The target was a chemotaxis protein from Campylobacterales.

Target sequence: MAIDNSSYDSLENTYVKIQEFFDKNQLKAEHSAMIVKHEELAELLESFDVEALEEQSKDINALHKQLDEIKEVSEKIVENLNDVGDSVSSATKVASGLDEVFLKITKIIV

Starting nanobody, numbered sequentially along the chain: QVQLQESGGGLVQAGGSLRLSCAASGSSGPPFMMGWYRQAPGKQREFVAISIFSITTYAGSVKGRFTISRDNAKNTVYLQMNSLEPEDTAVYYCNVKHGKEKYWGQGTQVTVSA

Modelled complex:
């Protein structure tokens, strides 16, 4: 069965969009969580392997649903970056969204 | 190749505490995922706790009693085990995953006497 990498592609896009945010904005101490979690997202992307997850899965339909949820959270992070408003509020929402991604990953790989 | 060294097991009375350690070496940085599994005699190996970055997940049977933590400078994961029960008796294994590869330690025995 062909591997659907849309969840990976979404996380990679989120990584790129966060980097663009850093390039466009003067960073302050309030952005520290976002900066740390952006680096963690890079590490996740290096280890994220949909084919390996499918090979290990006892329930492929549940796995695909979980991957779709990760994709949805990832897309919401990009939406929060695009909001016109307080850049500190955007950083907080992005950091929380990245933690939600990481939590969902822990549920997949146990 | 990652090499794992567990320590901290032993014999303890019910209600007691132990702290397990697992040091990882041979990786090009902190492992993405570090965790603990256990195997009691005659049973299958079961999940105990896992950590990716600062995010942790626990098996229901140990939640509230066990705490996983990491020291990324030492590439070491810890399992603080409080309020130990005889049912916690098992060999505890450190597990590290990096991409498609997973590594297991040799295990450390935990024995909880009534």
């Amino acid at each position: 069965m062909a591997i659907d990498n849309s969840s990976y592609d979404s996380l990679e896009n989120t990584y790129v969009k966060i980097q663009e945010f850093f390039d466009k904005n003067q960073l302050k101490a309030e952005h520290s969580a976002m900066i740390v979690k952006h680096e963690e997202l890079a590490e996740l992307l290096e280890s994220f392997d949909v084919e390996a997850l499918e090979e290990q899965s006892k329930d492929i339909n549940a796995l695909h649903k979980q991957l779709d949820e990760i994709k949805e959270v990832s897309e919401k992070i990009v939406e929060n970056l695009n909001d016109v408003g307080d850049s500190v509020s955007s950083a907080t929402k992005v950091a929380s969204g990245l933690d939600e991604v990481f939590l969902k990953i822990t549920k997949i790989i146990v | 190749q990652v090499q794992l060294q567990e320590s901290g097991g032993g014999l303890v009375q019910a209600g007691g505490s132990l702290r397990l350690s697992c040091a990882a070496s041979g990786s090009s940085g902190p492992p993405f995922m570090m965790g603990w599994y256990r195997q009691a005699p005659g049973k299958q190996r079961e999940f105990v706790a896992i950590s990716i970055f600062s995010i942790t997940t626990y098996a229901g049977s140990v939640k509230g009693r066990f705490t996983i933590s990491r020291d990324n400078a030492k590439n070491t994961v810890y399992l603080q085990m409080n309020s130990l029960e005889p049912e916690d008796t098992a060999v505890y294994y450190c597990n590290v995953k990096h991409g498609k590869e997973k590594y297991w330690g040799q295990g450390t025995q935990v024995t909880v006497s009534a």

All structures and binding changes described here were computational predictions, not experimental observations.

## Variant 1: position 54

The edit was S to R at position 54, in the binder's CDR2, where serine only grazed the target's K37. With arginine in place, predicted binding weakened sharply, and the binder could not be placed with confidence. A long, positive side chain may have been unwelcome beside a lysine.

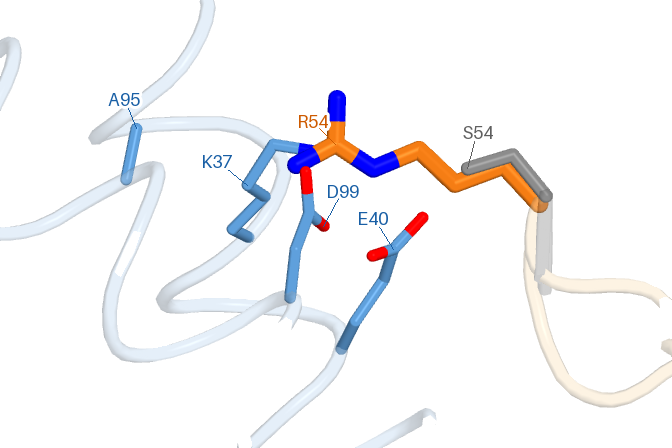
S to R at 54, overlaid on the earlier pose near target K37, E40 and D99, with the old side chain gray, the new one orange and target residues blue. These views use one predicted model apiece and draw its polar contacts as dashes; the discussion ignores those that don't recur across predictions.

## Variant 2: position 53

This variant changed F to Y at position 53, a CDR2 ring resting against the target's E40, E43 and F102. In terms of predicted binding, it was a large step backward from the starting design. No reliable pose emerged. Tyrosine adds only a hydroxyl, so this spot may have had little tolerance for extra length or polarity.

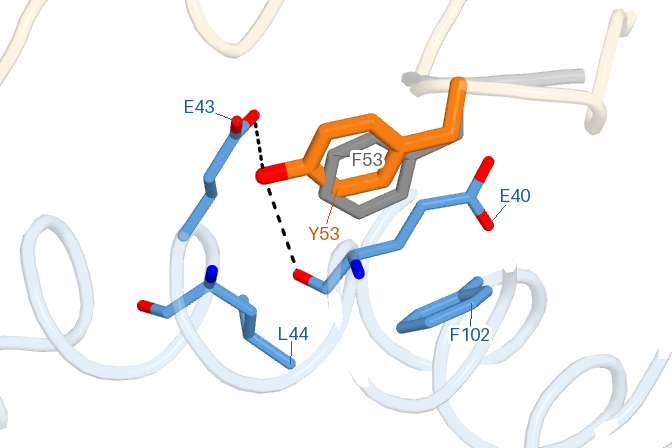
F to Y at 53, with target E40, E43, L44 and F102.

## Variant 3: positions 52, 55 and 57

CDR2 received I to V at position 52, I to V at position 55 and T to N at position 57. I52 had packed against the target's F102, I105 and T106, and I55 against D99, F102 and L103, while T57 hydrogen-bonded to T106. The variant showed improved predicted binding and became the best design so far.

V52 kept I105 and T106, V55 kept the same partners as before, and N57 preserved the hydrogen bond. The binder's F32 also gained contact with target I109. Valine is a carbon shorter than isoleucine but still branched and hydrophobic, so the loop may have settled more snugly. This comparison could not divide the credit among the edits.

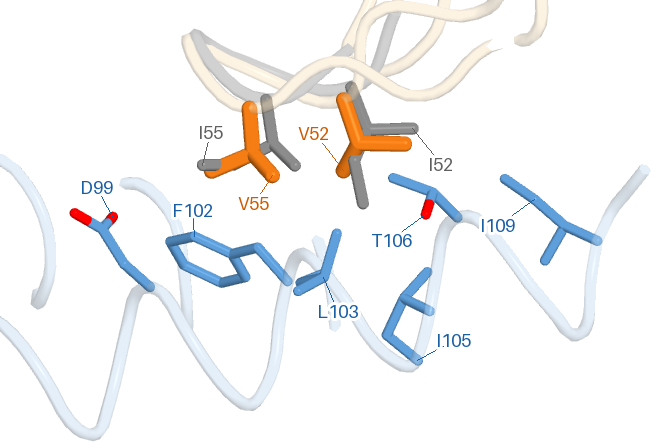
I to V at 52 and 55, with target D99, F102, L103, I105, T106 and I109.

## Variant 4: positions 32, 50 and 99

The edits were F to Y at position 32, I to F at position 50 and G to E at position 99. F32, in CDR1, lay against the target's E43, L44, S47 and I109. I50, in CDR2, covered T106, I109 and V110, and the backbone of G99, in CDR3, hydrogen-bonded to S47.

Against the best design so far, this was predicted to be a much poorer binder, with no dependable pose. Added bulk at the hydrophobic contacts or a negative charge near the target's glutamates could have been responsible.

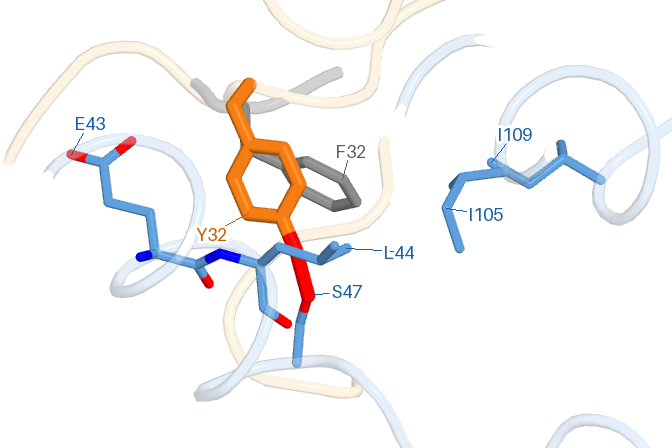
F to Y at 32, with target E43, L44, S47, I105 and I109.

## Variant 5: positions 50 and 53

Here I to M at position 50 joined F to K at position 53. I50 sat on the target's T106, I109 and V110, and F53 on E40, E43, L44 and F102. With both applied, the predicted interaction weakened greatly and the pose became uncertain. Lysine might seem suited to the nearby glutamates, but it lacks a broad face for packing on leucine and phenylalanine. The flexible methionine may also have contributed.

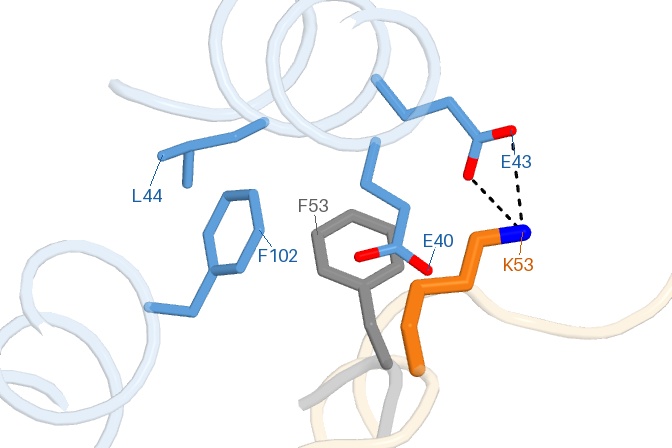
F to K at 53, with target E40, E43, L44 and F102.

## Variant 6: positions 32, 52 and 55

This variant combined F to L at position 32, V to H at position 52 and V to E at position 55. F32 touched the target's E43, L44, S47 and I109, V52 touched I105 and T106, and V55 touched D99, F102 and L103.

For predicted binding, this was a major setback, leaving no trustworthy pose. Polar groups replaced both valines, and E55 may have been repelled by target D99, though no single edit could be blamed.

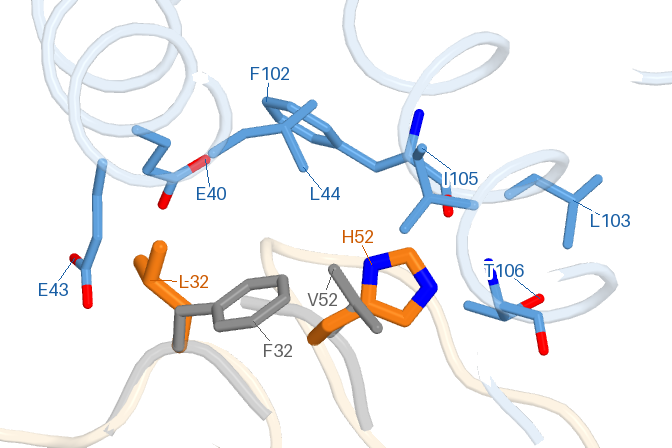
F to L at 32 and V to H at 52, overlaid on the earlier pose near target E43, L44, F102, I105 and T106.

## Variant 7: positions 32, 53 and 99

The edits were F to Q at position 32, F to V at position 53 and G to I at position 99. Both rings had packed on the target's E43 and L44, among other residues, while G99 made its backbone bond to S47. The variant showed greatly reduced predicted binding and no well-defined placement. Removing both rings probably stripped away much of the hydrophobic contact surface.

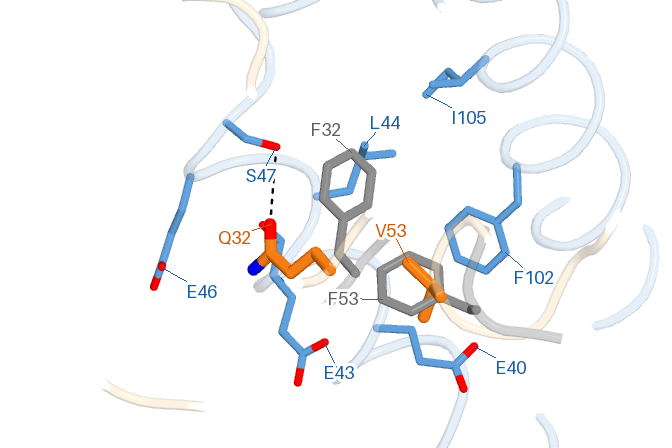
F to Q at 32 and F to V at 53, with target E40, E43, L44, S47, F102 and I105.

## Variant 8: position 30

The edit was P to L at position 30, a CDR1 residue that just brushed the target's E43. Against the best design so far, predicted binding was essentially unchanged, and the edit was not kept. L30 found no lasting partner, and the binder's F32 lost contact with target I109. Position 30 seemed too peripheral to matter much.

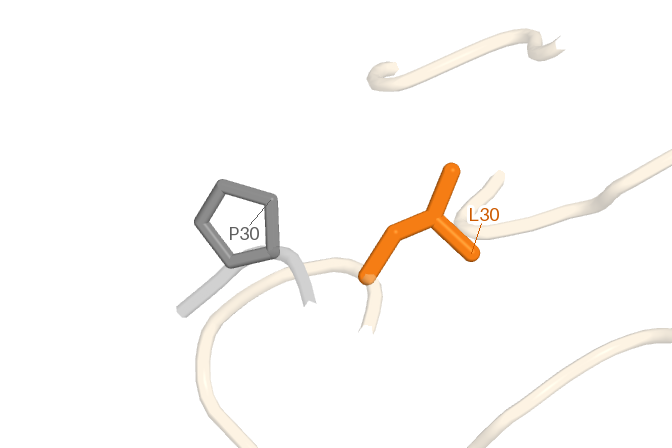
P to L at 30, with no target residue close enough to draw.

## Variant 9: position 52

This variant changed V to W at position 52, where valine nestled against the target's I105 and T106. With tryptophan, computed binding fell steeply and no convincing pose remained. Its double ring was probably too large for the space against this helix.

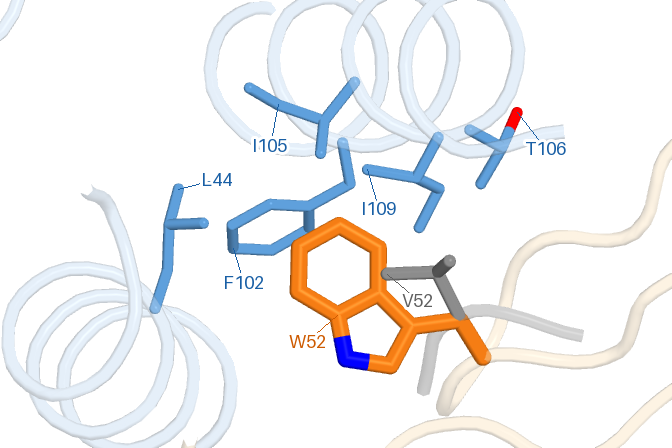
V to W at 52, with target L44, F102, I105, T106 and I109.

## Variant 10: positions 50, 52 and 53

The edits were I to L at position 50, V to I at position 52 and F to L at position 53. Together, the old residues covered the target's helical surface from F102 to V110, with F53 also reaching E40, E43 and L44.

In predicted binding, this fell far behind the best design so far, and the pose was unresolved. Every replacement was hydrophobic, which suggested that side-chain shape mattered too.

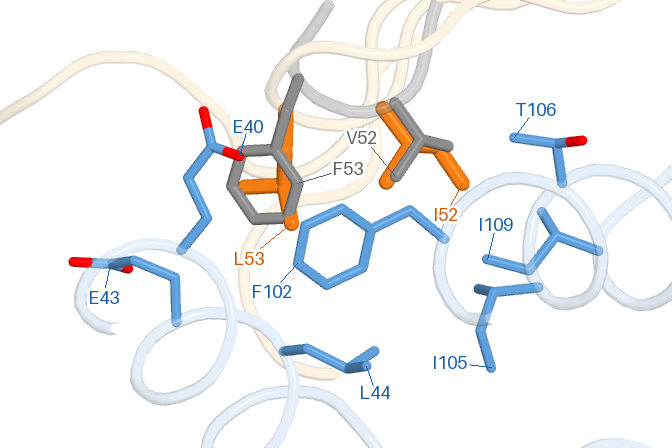
F to L at 53 and V to I at 52, with target E40, E43, L44, F102, I105 and T106.

## Variant 11: positions 32, 52 and 53

Here the binder received F to I at position 32, V to G at position 52 and F to L at position 53. The rings had shared the target's E43 and L44, and V52 had met I105 and T106. The variant showed much weaker predicted binding, without a settled pose. All three side chains shrank, probably leaving gaps, and glycine may have loosened CDR2.

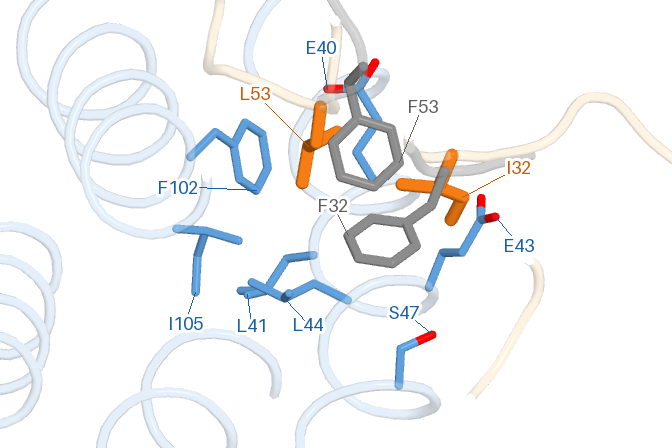
F to I at 32 and F to L at 53, overlaid on the earlier pose near target E40, E43, L44, S47, F102 and I105.

## Variant 12: positions 50, 53 and 56

This variant paired I to L at position 50 and F to V at position 53 with T to N at position 56. I50 and F53 packed against the target around I109 and F102 respectively, whereas T56 only skimmed L103. Against the best design so far, it was predicted to bind far more poorly and could not be reliably positioned. Losing the ring at 53 was a plausible cause, though not an isolated one.

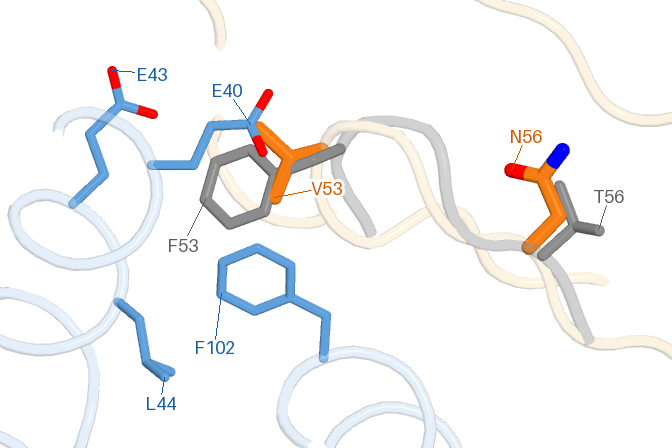
F to V at 53 and T to N at 56, with target E40, E43, L44 and F102.

## Variant 13: position 30

The edit was P to A at position 30, where proline lightly touched the target's E43. With alanine, predicted binding stayed about level, so proline was retained. A30 made the same glancing contact, again suggesting that little depended on this side chain.

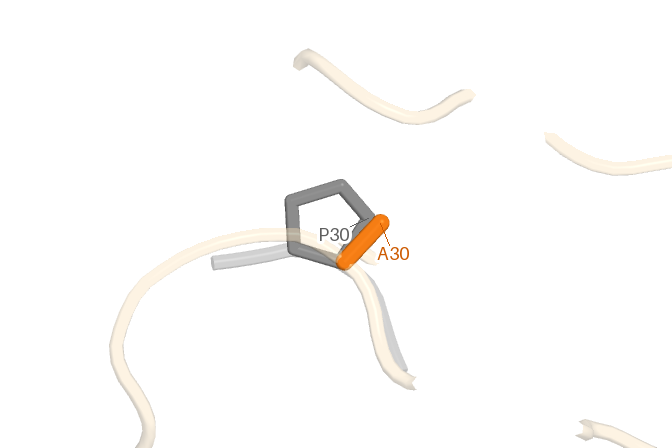
P to A at 30, with no target residue close enough to draw.

## Variant 14: positions 30 and 99

The edits were P to L at position 30 and G to K at position 99. P30 had grazed the target's E43, and G99 had offered a backbone hydrogen bond to S47. In terms of predicted binding, the pair was an improvement, and this became the best design so far.

K99 kept the backbone bond, formed salt bridges with target E43 and E46, and packed against E46. The binder's neighboring K100 gained contact with E46 and S47, while L30 still only brushed E43. Since the leucine alone had made little difference, the gain probably came from lysine's positive charge reaching this acidic patch.

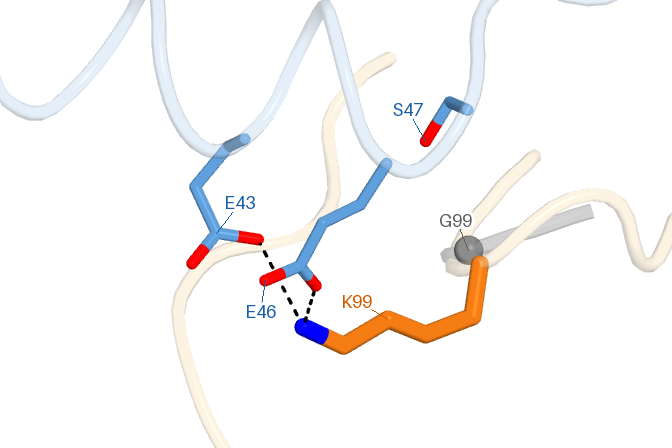
G to K at 99, with target E43, E46 and S47.

## Variant 15: positions 33 and 57

This variant combined M to W at position 33, in CDR1, with N to Q at position 57. M33 rested on the target's I109, and N57 hydrogen-bonded to T106. It showed sharply reduced predicted binding and no credible pose. Tryptophan may have crowded I109, or the longer glutamine may have misplaced the amide needed for the hydrogen bond.

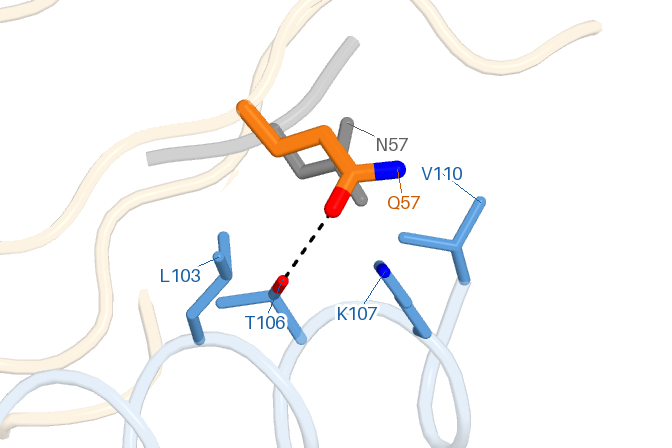
N to Q at 57, with target L103, T106, K107 and V110.

## Variant 16: position 52

The edit was V to I at position 52, restoring the starting residue where valine contacted the target's I105 and T106. Against the best design so far, it was predicted to make a poorer binder.

I52 held those contacts and added I109, but elsewhere the binder's F32 lost I105, F53 lost L44 and K100 lost E46. The extra carbon apparently nudged the surrounding interface apart. That suggested valine here had contributed to the gain in variant 3.

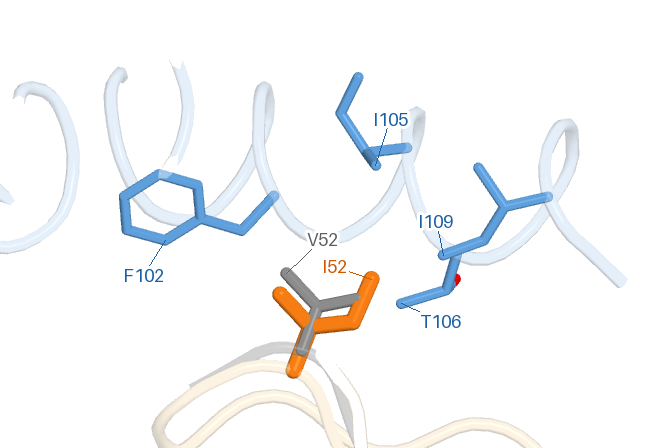
V to I at 52, with target F102, I105, T106 and I109.

## Variant 17: position 102

This variant changed K to E at position 102 of the binder, a CDR3 lysine that hydrogen-bonded to the target's Q56. With the charge reversed, predicted binding strengthened, giving a new best design so far.

E102 had no consistent target partner, but the binder's K97 gained packing against target I109. Releasing Q56 may have let CDR3 sit differently, although the contacts did not clearly explain the gain.

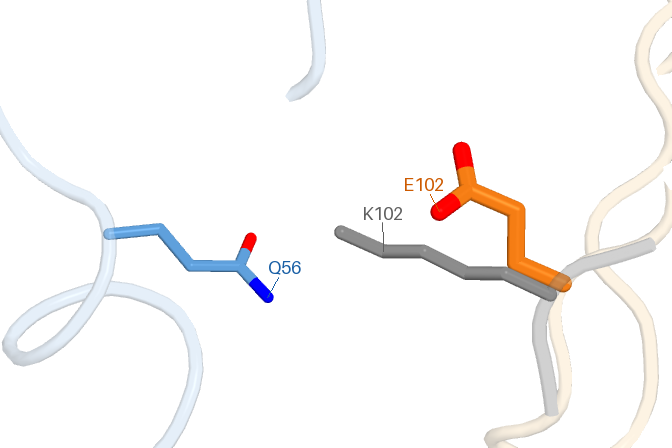
K to E at 102, with target Q56.

## Variant 18: positions 50 and 53

The edits were I to A at position 50 and F to Y at position 53. I50 had covered the target's T106, I109 and V110, and F53 had packed on E40, E43, L44 and F102. For predicted binding, this was a large step back from the best design so far.

A50 merely grazed V110. Y53 still packed on E40 and F102 and hydrogen-bonded to the backbone of E40 and L44. However, the binder's N57 lost its bond to T106, and K99 lost its salt bridge to E43. The new hydrogen bonds apparently could not offset the lost packing and disturbed contacts, and tyrosine had already fared badly alone.

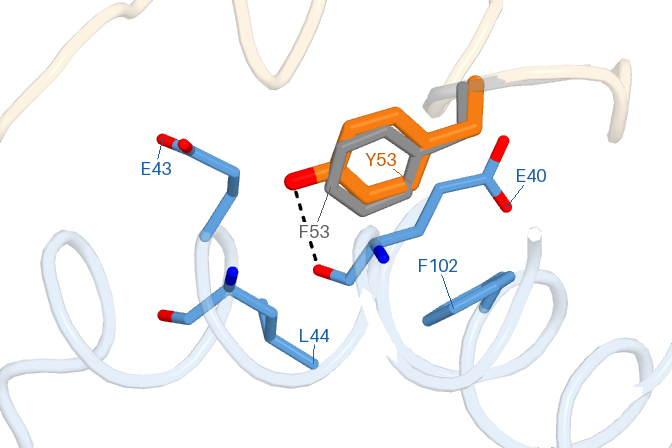
F to Y at 53, with target E40, E43, L44 and F102.

## Variant 19: position 101

The edit was E to Q at position 101, a CDR3 residue with no persistent target contact. The variant showed roughly unchanged predicted binding and was not kept. Glutamine found no steady partner either, so the charge here seemed unimportant.

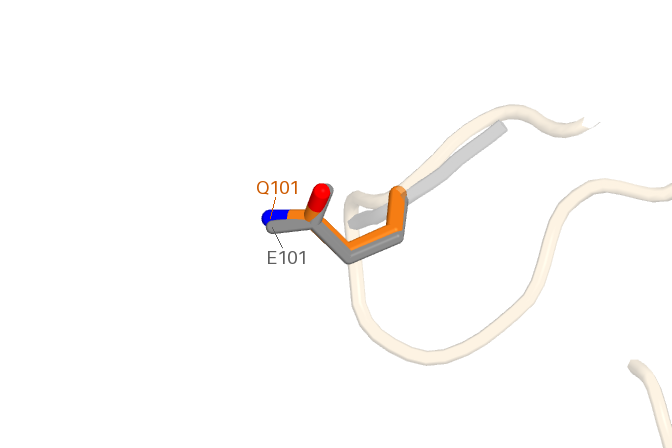
E to Q at 101, with no target residue close enough to draw.

## What the predictions favored

The best design overall was variant 17, carrying L30, V52, V55, N57, K99 and E102. It was predicted to bind far better than the starting nanobody, with a confidently modelled interface.

Final sequence: QVQLQESGGGLVQAGGSLRLSCAASGSSGLPFMMGWYRQAPGKQREFVAISVFSVTNYAGSVKGRFTISRDNAKNTVYLQMNSLEPEDTAVYYCNVKHKKEEYWGQGTQVTVSA

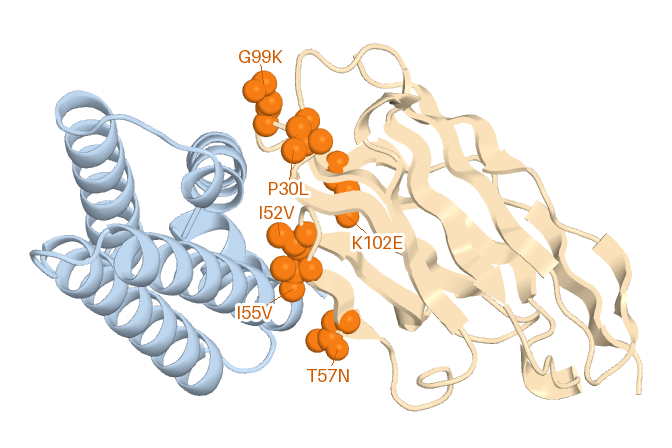
The final complex, with the target pale blue, the binder pale orange and side chains that differ from the start shown as orange spheres.

The predictions favored a closely fitted hydrophobic center on the target's L44, F102, L103, I105, I109 and V110. The binder supplied it with phenylalanines at 32 and 53, isoleucine at 50 and small, branched valines at 52 and 55, supported by M33 and framework F47 on target I109 and V110. Every variant that replaced F32, I50 or F53 fared much worse, although only 53 was edited alone.

Around that center, the predictions favored a short hydrogen-bonding side chain at 57 for target T106, and lysines at 99 and 100 facing the acidic E43, E46 and D49. Glutamate was preferred to lysine at binder position 102 for unclear reasons, while 30 and 101 tolerated the edits tried.

The clearest things to avoid were anything larger than valine at 52, tyrosine at 53 and arginine at 54. Combined edits also cautioned against removing the aromatic rings or putting charges into the hydrophobic center.